Antibody recognition of ribosome-binding factor A

The target is ribosome-binding factor A from Candidatus Doudnabacteria, possibly a single domain of it: MSRRTDRVSSLLKQEAGRFLQGMELGAMVTVSKVETSEDLRHAKASITILPSDELTEKMVLAKIAESLYEIQGSINRKLAMKVVPRVAFVVDYSQAYVSRISKLLKQSHEDKDAV

The starting antibody Fv, numbered sequentially along each chain, is: VH: EVKLEESGGGLVQPGGSMKLSCAASGFTFSDYQMDWVRQSPEKGLEWVAEIRSKPKNYAIHYAESVKGRFTVSRDDSKSSVYLQMNSLRAEDTGIYYCSGNSYYYWGQGTLVTVSA VL: QVVLTQSPGIMSASPGEKVTITCSASSSVNNMYWFQQKPGTSPKLWIYSTSNLASGVPARFRGSGSGTSYSLTISRMEAEDAATYYCQQSLYYPKTFGGGTKLEIK

Modelled complex:
Amino acid sequence: MSRRTDRVSSLLKQEAGRFLQGMELGAMVTVSKVETSEDLRHAKASITILPSDELTEKMVLAKIAESLYEIQGSINRKLAMKVVPRVAFVVDYSQAYVSRISKLLKQSHEDKDAV
Amino acid sequence: EVKLEESGGGLVQPGGSMKLSCAASGFTFSDYQMDWVRQSPEKGLEWVAEIRSKPKNYAIHYAESVKGRFTVSRDDSKSSVYLQMNSLRAEDTGIYYCSGNSYYYWGQGTLVTVSA
Amino acid sequence: QVVLTQSPGIMSASPGEKVTITCSASSSVNNMYWFQQKPGTSPKLWIYSTSNLASGVPARFRGSGSGTSYSLTISRMEAEDAATYYCQQSLYYPKTFGGGTKLEIK
């Protein structure tokens, strides 16, 4: 990955994450990584969903799909670029990342002073 | 139509072993996690084991009360999930259900009685 | 592990009454499942992810809550709603169920 695609990926991760936090998704959703194509036309945003049961995952993906035009519009307005990558969302099934998110969720509900 | 059918329950002595089977039909089995849940008058509903789907790398989790004694497995080619139960105790007595798609589908249950 | 405490353990309601069943978690969770069970049958998924009705569940049912406090509400009790209701969390292992609330019709 070039330095330019890395910078774009970081910006997309930040903006997509911010937008998803404002949505009423009924689950904890975090953007774990963004992978941007070399031509900057496409990006894959990997998300983690907690709890990770299949019904919750299906519900979250459906809500994201319903709002995808708005999500992409928000990203386009925030990135001062002539060509902004089209973002697609996929679920991240990494065991290590799921474990970290479970810990953060517990801390968020029981003690808001950390993380 | 989705159907889950448990089998293999019955009477067993303490310390004995038993294998439960659950045959599934009517959905793409390999895409869905499967759980074993048991029910008794004393403890109500109790989660026993989970085996995740292929996209989740078939990850397995057990209730603490059964770790080391029970083994969950699945065979996607037969659309089946299994529970091998060893070193059975009286407190393992109950109706054992298999459940799929995050508890959306349930079988009818199979009775396991552990008694001398 | 997360202990789920349901209240009340048993209750009766007349047709048309509003019914509320509560589920209290010993630690914060981010959603709750609810199951209905009638004698001699398997549990049925009733509400998933706190507030979503499973297929075929009447619109008089509502789920709500966050953190440690969750509820199942029936806006107007009907005779067919008499059953035992269980809450369940799957965020933390081991997955745990509540002890159940037996709802009877008066």
């Amino acid at each position: 990955m070039s330095r330019r695609t890395d910078r774009v990926s970081s910006l997309l991760k930040q903006e997509a994450g911010r937008f998803l936090q404002g949505m009423e998704l009924g689950a904890m959703v975090t953007v774990s990584k963004v992978e941007t194509s070399e031509d900057l036309r496409h990006a894959k945003a990997s998300i983690t969903i907690l709890p990770s049961d299949e019904l919750t995952e299906k519900m979250v993906l459906a809500k994201i799909a319903e709002s995808l035009y708005e999500i992409q519009g928000s990203i386009n307005r925030k990135l001062a670029m002539k060509v902004v990558p089209r973002v697609a969302f996929v679920v991240d099934y990494s065991q290590a990342y799921v474990s970290r998110i479970s810990k953060l969720l517990k801390q968020s509900h029981e003690d808001k002073d950390a993380v | 139509e989705v159907k889950l059918e448990e089998s293999g329950g019955g009477l067993v002595q303490p310390g004995g072993s038993m294998k439960l089977s659950c045959a599934a039909s009517g959905f793409t089995f390999s895409d869905y996690q499967m759980d074993w849940v048991r029910q008794s008058p004393e403890k109500g509903l109790e989660w026993v084991a989970e085996i995740r789907s292929k996209p989740k790398n078939y990850a397995i989790h057990y209730a603490e009360s059964v770790k080391g004694r029970f083994t969950v497995s699945r065979d996607d080619s037969k659309s089946s999930v299994y529970l091998q139960m060893n070193s059975l105790r009286a407190e393992d007595t109950g109706i054992y259900y298999c459940s799929g798609n995050s508890y959306y589908y349930w079988g009818q249950g199979t009775l396991v009685t552990v008694s001398a | 592990q997360v202990v789920l405490t349901q209240s009340p353990g048993i209750m009766s309601a007349s047709p048309g009454e509003k019914v509320t069943i509560t589920c209290s978690a010993s630690s914060s969770v981010n959603n709750m499942y609810w199951f209905q069970q009638k004698p001699g049958t398997s549990p049925k998924l009733w509400i998933y992810s706190t507030s979503n009705l499973a297929s075929g569940v009447p619109a008089r049912f509502r789920g709500s809550g966050s953190g440690t406090s969750y509820s199942l509400t029936i806006s107007r009790m009907e005779a067919e709603d008499a059953a035992t209701y269980y809450c369940q969390q799957s965020l933390y292992y081991p997955k745990t169920f509540g002890g159940g609330t037996k709802l009877e019709i008066k």

All structures here are predicted, and effects on binding are inferred from their computed interface scores rather than measured.

The first mutant combines light-chain S28Y and Y48N. Ser28 has no stable contact with the target, while Tyr48, in the framework, rests against target Leu55. The pair is inferior to the starting design by the score, and no reliable binding mode emerges. Lost cover over Leu55 is a plausible cause, although the two mutations cannot be separated.

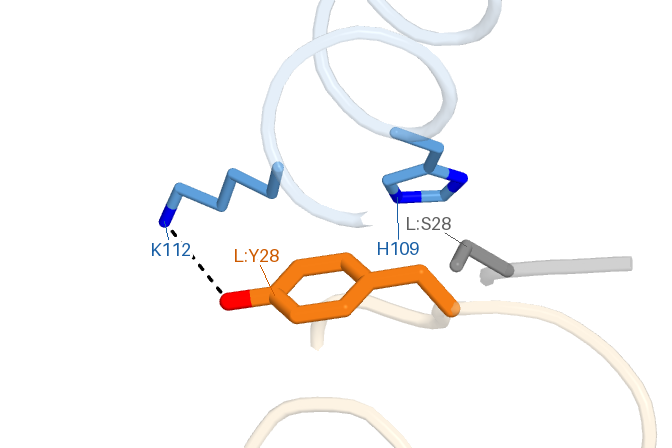
Light-chain S28Y is shown with target His109 and Lys112, with the old side chain in gray, the new one in orange and target residues in blue. Each close-up shows one of several predicted models, with close polar atoms joined by dashes; only those that persist from model to model count as bonds in the text.

Heavy-chain S53L replaces a CDR-H2 serine that only grazes target Glu54. Predicted affinity decreases. The placement of the antibody becomes uncertain, perhaps because a larger, nonpolar side chain is a poor neighbor for a carboxylate.

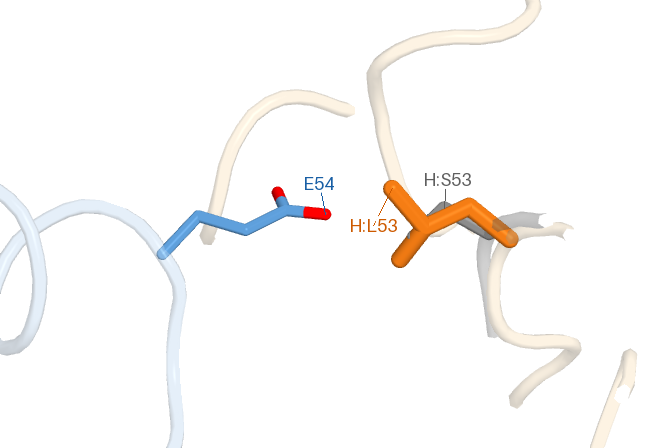
Heavy-chain S53L is shown with target Glu54, the mutant overlaid on the earlier design's pose.

Light-chain S28V alters the noncontacting CDR-L1 serine alone. The score is essentially unchanged. Val28 also stays clear of the target, while nearby light-chain contacts rearrange: Asn30 meets target Ala27, Asn31 hydrogen-bonds to the target's Gly26 backbone, and Tyr33 trades packing on target Asp53 for a hydrogen bond to Thr56. The starting design remains the current lead.

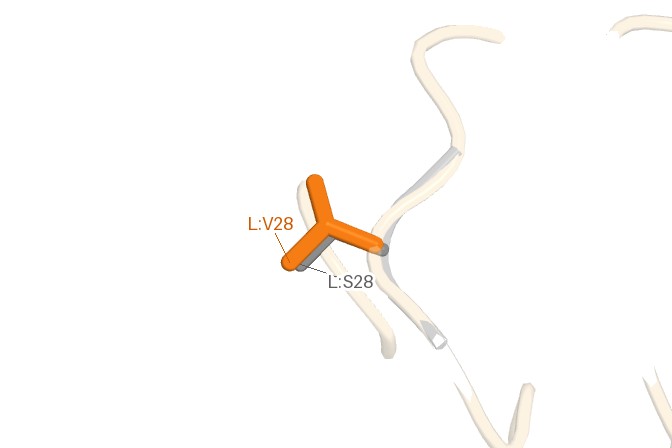
Light-chain S28V is shown with the old binder overlaid on the new pose and no target residue near enough to draw.

Light-chain Y93M changes a CDR-L3 tyrosine that has no persistent target contact. The mutation is predicted to strengthen binding and enters the current lead. Met93 makes no lasting contact either. Light-chain Asn31 and Tyr33 rearrange as they do with S28V, which brings no benefit, so the contacts do not explain this gain.

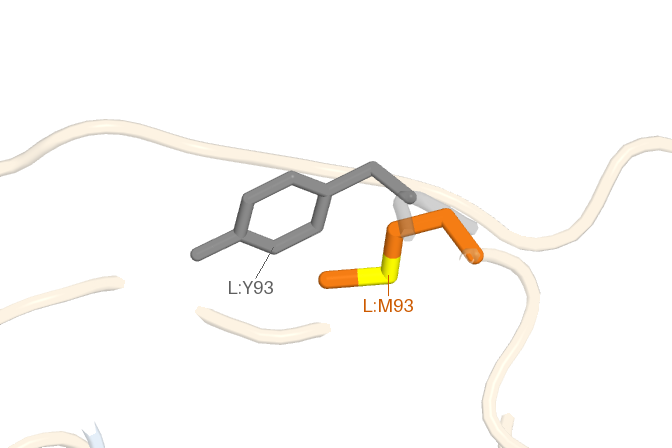
Light-chain Y93M is shown with no target residue within drawing range.

The next mutant pairs heavy-chain D31N and Y104W. Asp31 in CDR-H1 brushes target Glu54, and Tyr104 in CDR-H3 lies against target Leu55. Predicted affinity decreases sharply, and the complex cannot be modelled with confidence. The larger indole may not fit beside Leu55, but D31N could also contribute.

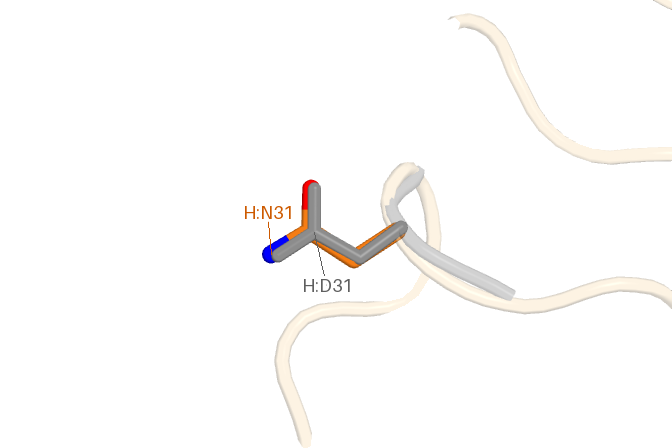
Heavy-chain D31N is shown on the earlier design's pose, with no target residue close enough to include.

Light-chain S27Q and Y48R alter a CDR-L1 serine without stable contacts and the tyrosine that, in the current lead, covers both Leu55 and Met59 of the target. This mutant is far inferior by the score and has no dependable pose. A charged guanidinium probably suits these nonpolar helix residues poorly, though it is not tested apart from S27Q.

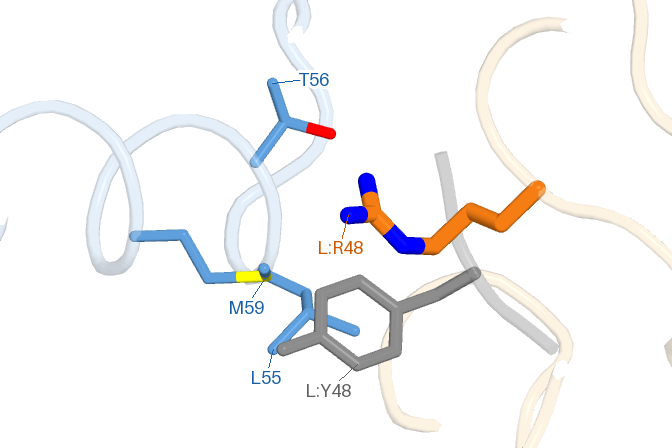
Light-chain Y48R is shown with target Leu55, Thr56 and Met59.

Heavy-chain P55R and S102Y come together. Pro55 in CDR-H2 lightly touches target Tyr93. Ser102 in CDR-H3 nestles against target Asp53 and Leu55, with hydrogen bonds to Asp53, Glu54 and the backbone of Glu54 and Leu55. The pair is predicted to weaken binding greatly, leaving the orientation unresolved. A phenol ring is probably too large for the serine's niche, and removing the proline may also change its loop.

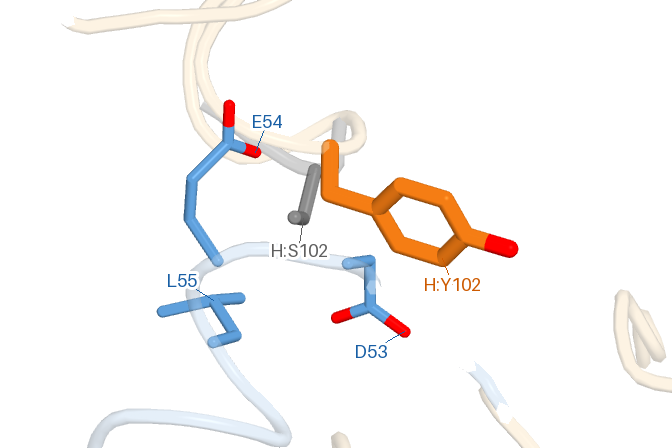
Heavy-chain S102Y is shown with target Asp53, Glu54 and Leu55, the mutant placed on the earlier design's pose.

Light-chain Y48I changes only the tyrosine over target Leu55 and Met59. Predicted affinity decreases steeply, and no convincing complex forms in the model. Since isoleucine is nonpolar, hydrophobicity alone appears insufficient; the reach and flat face of the ring probably matter.

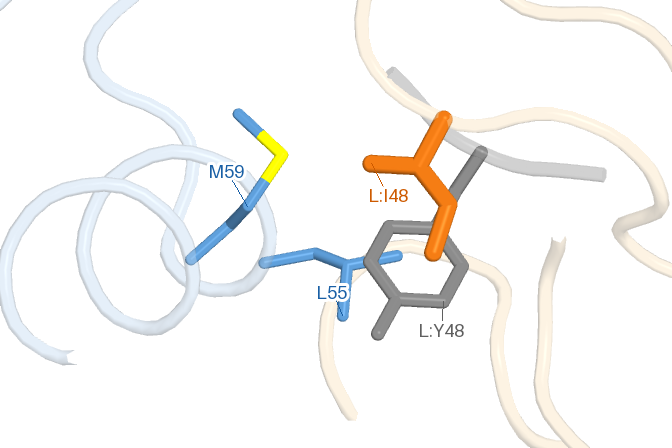
Light-chain Y48I is shown with target Leu55 and Met59.

Light-chain Y33N replaces a CDR-L1 tyrosine that hydrogen-bonds to target Asp53 and Thr56 and leans on Leu55. The mutant is inferior by the score. Asn33 keeps no stable contact, the pose shifts, and heavy-chain Ser102 loses both its packing and its backbone hydrogen bond at target Leu55. Asparagine can form hydrogen bonds but seems too short to reach these partners.

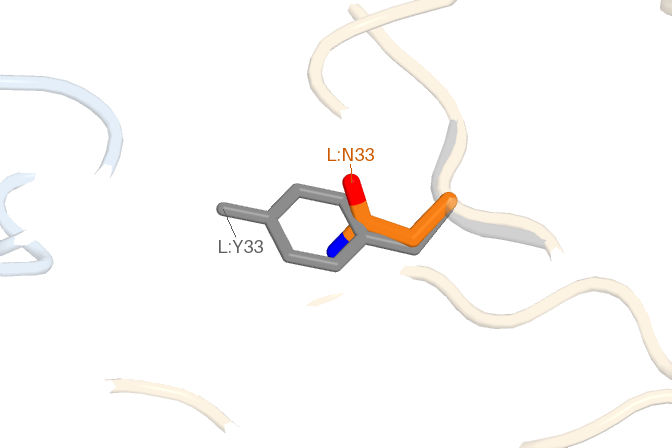
Light-chain Y33N is shown with the old binder superposed on the new pose and no target residue near enough to draw.

Light-chain Y48K puts lysine in place of the ring that covers target Leu55 and Met59. Binding is predicted to weaken markedly, with no trustworthy pose. Lysine has length but is flexible and charged. Taken with the asparagine, arginine and isoleucine mutants, this suggests that the patch needs a broad aromatic surface.

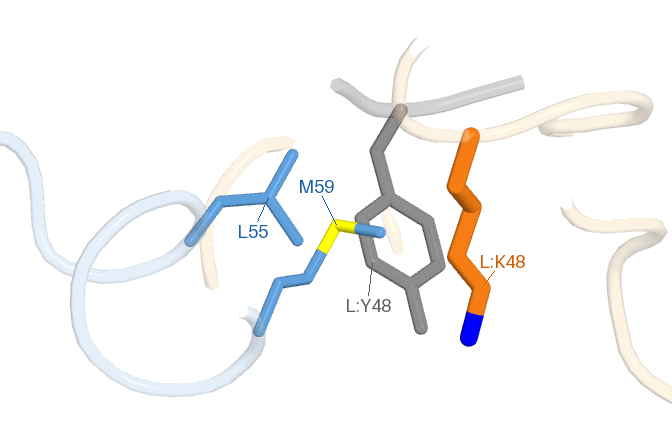
Light-chain Y48K is shown beside target Leu55 and Met59.

Light-chain Y33D substitutes aspartate for the tyrosine that contacts target Asp53, Leu55 and Thr56. A large decrease in predicted affinity follows, and the model settles on no clear arrangement. Aspartate is as short as asparagine and also brings negative charge toward target Asp53, which may explain the greater penalty.

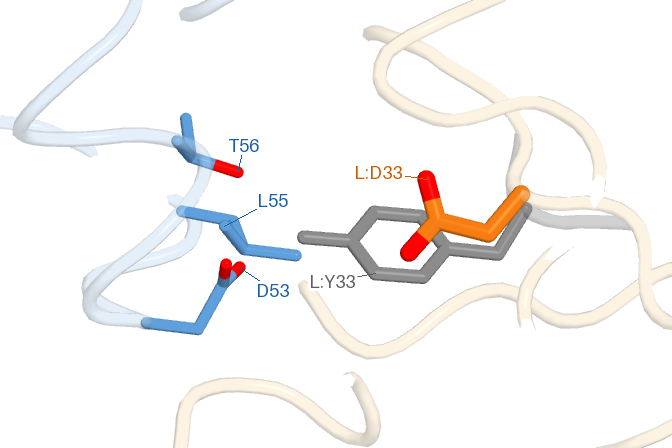
Light-chain Y33D is shown with target Asp53, Leu55 and Thr56, the mutant overlaid on the earlier design's pose.

Light-chain S27N and L91I change the noncontacting Ser27 and a CDR-L3 leucine that sits against target Leu50 and Pro51. Predicted affinity decreases, and the binding mode is uncertain. Branching nearer the backbone may spoil the leucine's fit, but the effect cannot be assigned to either mutation.

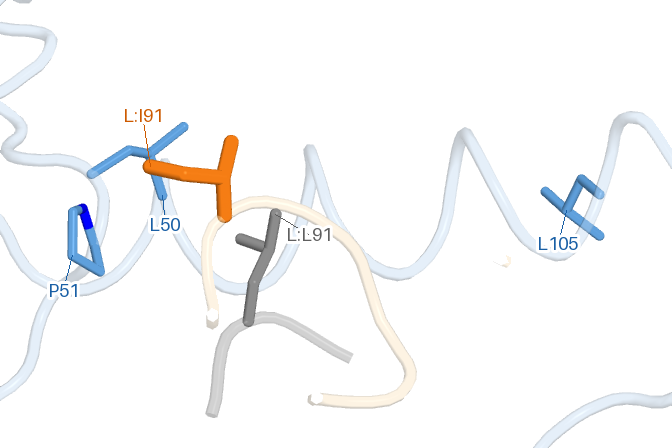
Light-chain L91I is shown with target Leu50, Pro51 and Leu105.

Light-chain N30I replaces a CDR-L1 asparagine that hydrogen-bonds to the backbone of target Leu50. The mutant is superior by the score and becomes the current lead. Ile30 packs against target Ala27, Met28, Leu50 and Pro51, and the pose shifts. On the light chain, Asn31 takes over the hydrogen bond to target Thr56 from Tyr33, Tyr33 packs on target Asp53, and Ser49 meets target Met59. Burying this nonpolar patch is probably worth more than the lost hydrogen bond.

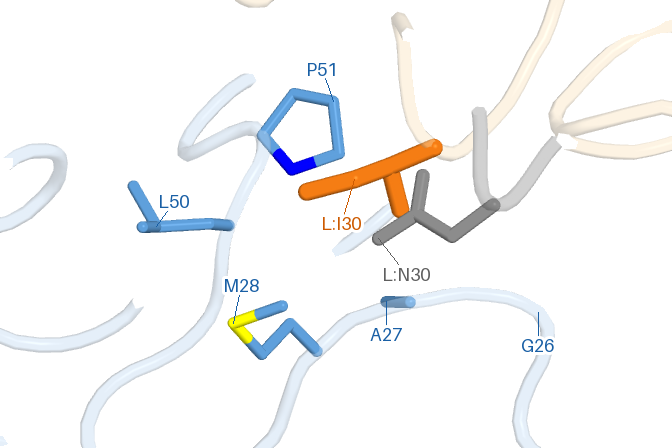
Light-chain N30I is shown with target Gly26, Ala27, Met28, Leu50 and Pro51.

Heavy-chain Q33N and K56R are made together. Gln33 in CDR-H1 packs on target Glu54 and makes a backbone hydrogen bond with it. Lys56 in CDR-H2 forms a salt bridge with target Glu57, lies against Tyr93 and hydrogen-bonds to the Ser52 backbone. Predicted affinity increases, and both mutations join the current lead. Asn33 and Arg56 retain these contacts except the bond to Ser52. Heavy-chain Glu50 and His61 now pack on target Tyr97, with Glu50 also hydrogen-bonding to it. This wider interface may account for the gain, though neither mutation can be credited alone.

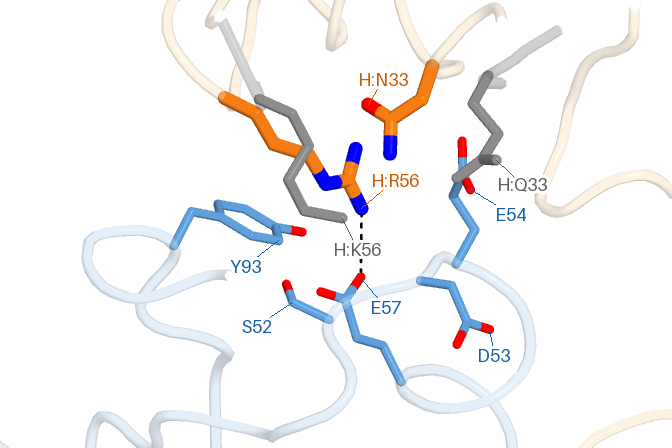
Heavy-chain K56R and Q33N are shown with target Ser52, Asp53, Glu54, Glu57 and Tyr93.

Heavy-chain S102R replaces the serine that hydrogen-bonds along target Asp53, Glu54 and Leu55. The mutant is much inferior by the score, with no well-defined pose. Although positive charge might seem suited to two acidic neighbors, arginine is probably too bulky for this niche.

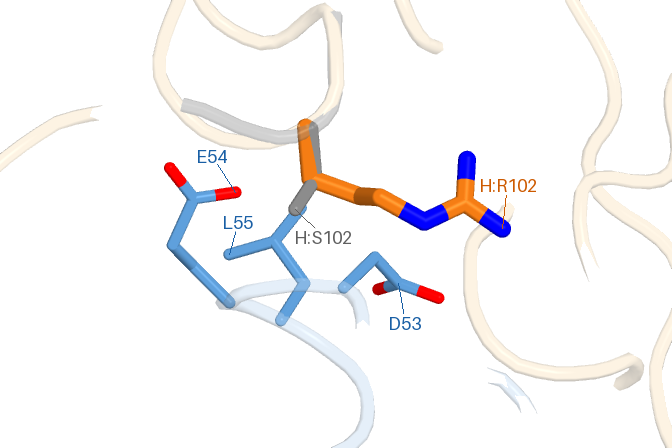
Heavy-chain S102R is shown with target Asp53, Glu54 and Leu55, the mutant superposed on the earlier design's pose.

Heavy-chain S102N places a short amide in the same hydrogen-bond network. It is predicted to weaken binding substantially. Asn102 still packs on target Asp53 and Leu55 and bonds to Asp53, but the hydrogen bonds to Glu54 and Leu55 disappear. Light-chain Tyr33 loses its packing on target Asp53 and Leu55 and takes back the bond to Thr56 from light-chain Asn31. Even a modest enlargement appears to disrupt the fit that serine achieves.

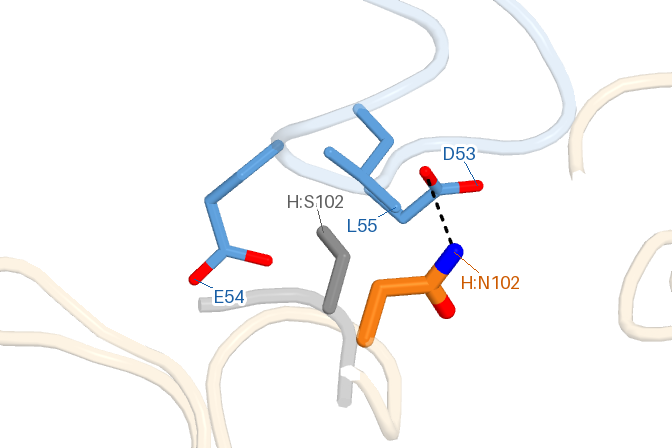
Heavy-chain S102N is shown with target Asp53, Glu54 and Leu55.

The best design carries light-chain Y93M and N30I with heavy-chain Q33N and K56R. It is far superior to the starting design by the score, although confidence in its predicted interface is only moderate.

Its sequence is: VH: EVKLEESGGGLVQPGGSMKLSCAASGFTFSDYNMDWVRQSPEKGLEWVAEIRSKPRNYAIHYAESVKGRFTVSRDDSKSSVYLQMNSLRAEDTGIYYCSGNSYYYWGQGTLVTVSA VL: QVVLTQSPGIMSASPGEKVTITCSASSSVINMYWFQQKPGTSPKLWIYSTSNLASGVPARFRGSGSGTSYSLTISRMEAEDAATYYCQQSLYMPKTFGGGTKLEIK

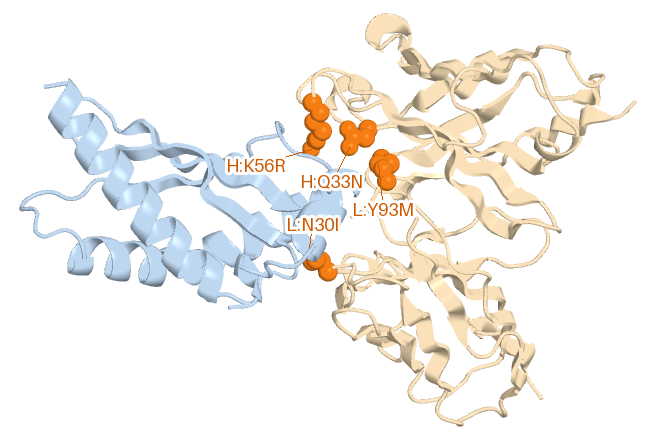
The whole final complex is shown with the target in pale blue, the binder in pale orange and side chains that differ from the start as orange spheres.

The predictions favor a binder centered on the target stretch from Leu50 to Met59. They favor a small serine at heavy-chain 102 to hydrogen-bond along Asp53, Glu54 and Leu55, a tyrosine at light-chain 33 long enough to reach Asp53, and another at light-chain 48 to cover Leu55. The nonpolar patch of target Ala27, Met28 and Pro51 is better served by isoleucine than by asparagine at light-chain 30.

The best model also keeps light-chain Leu91 on target Leu50 and Pro51, heavy-chain Tyr104 on target Leu55, and a positive residue at heavy-chain 56 facing target Glu57, although none is tested alone. It extends to target Tyr97 and Val98, with light-chain Met93 now against Tyr97. The predictions disfavor enlarging heavy-chain Ser102, putting leucine at heavy-chain 53 beside target Glu54, and replacing light-chain Tyr33 or Tyr48 with shorter or charged side chains.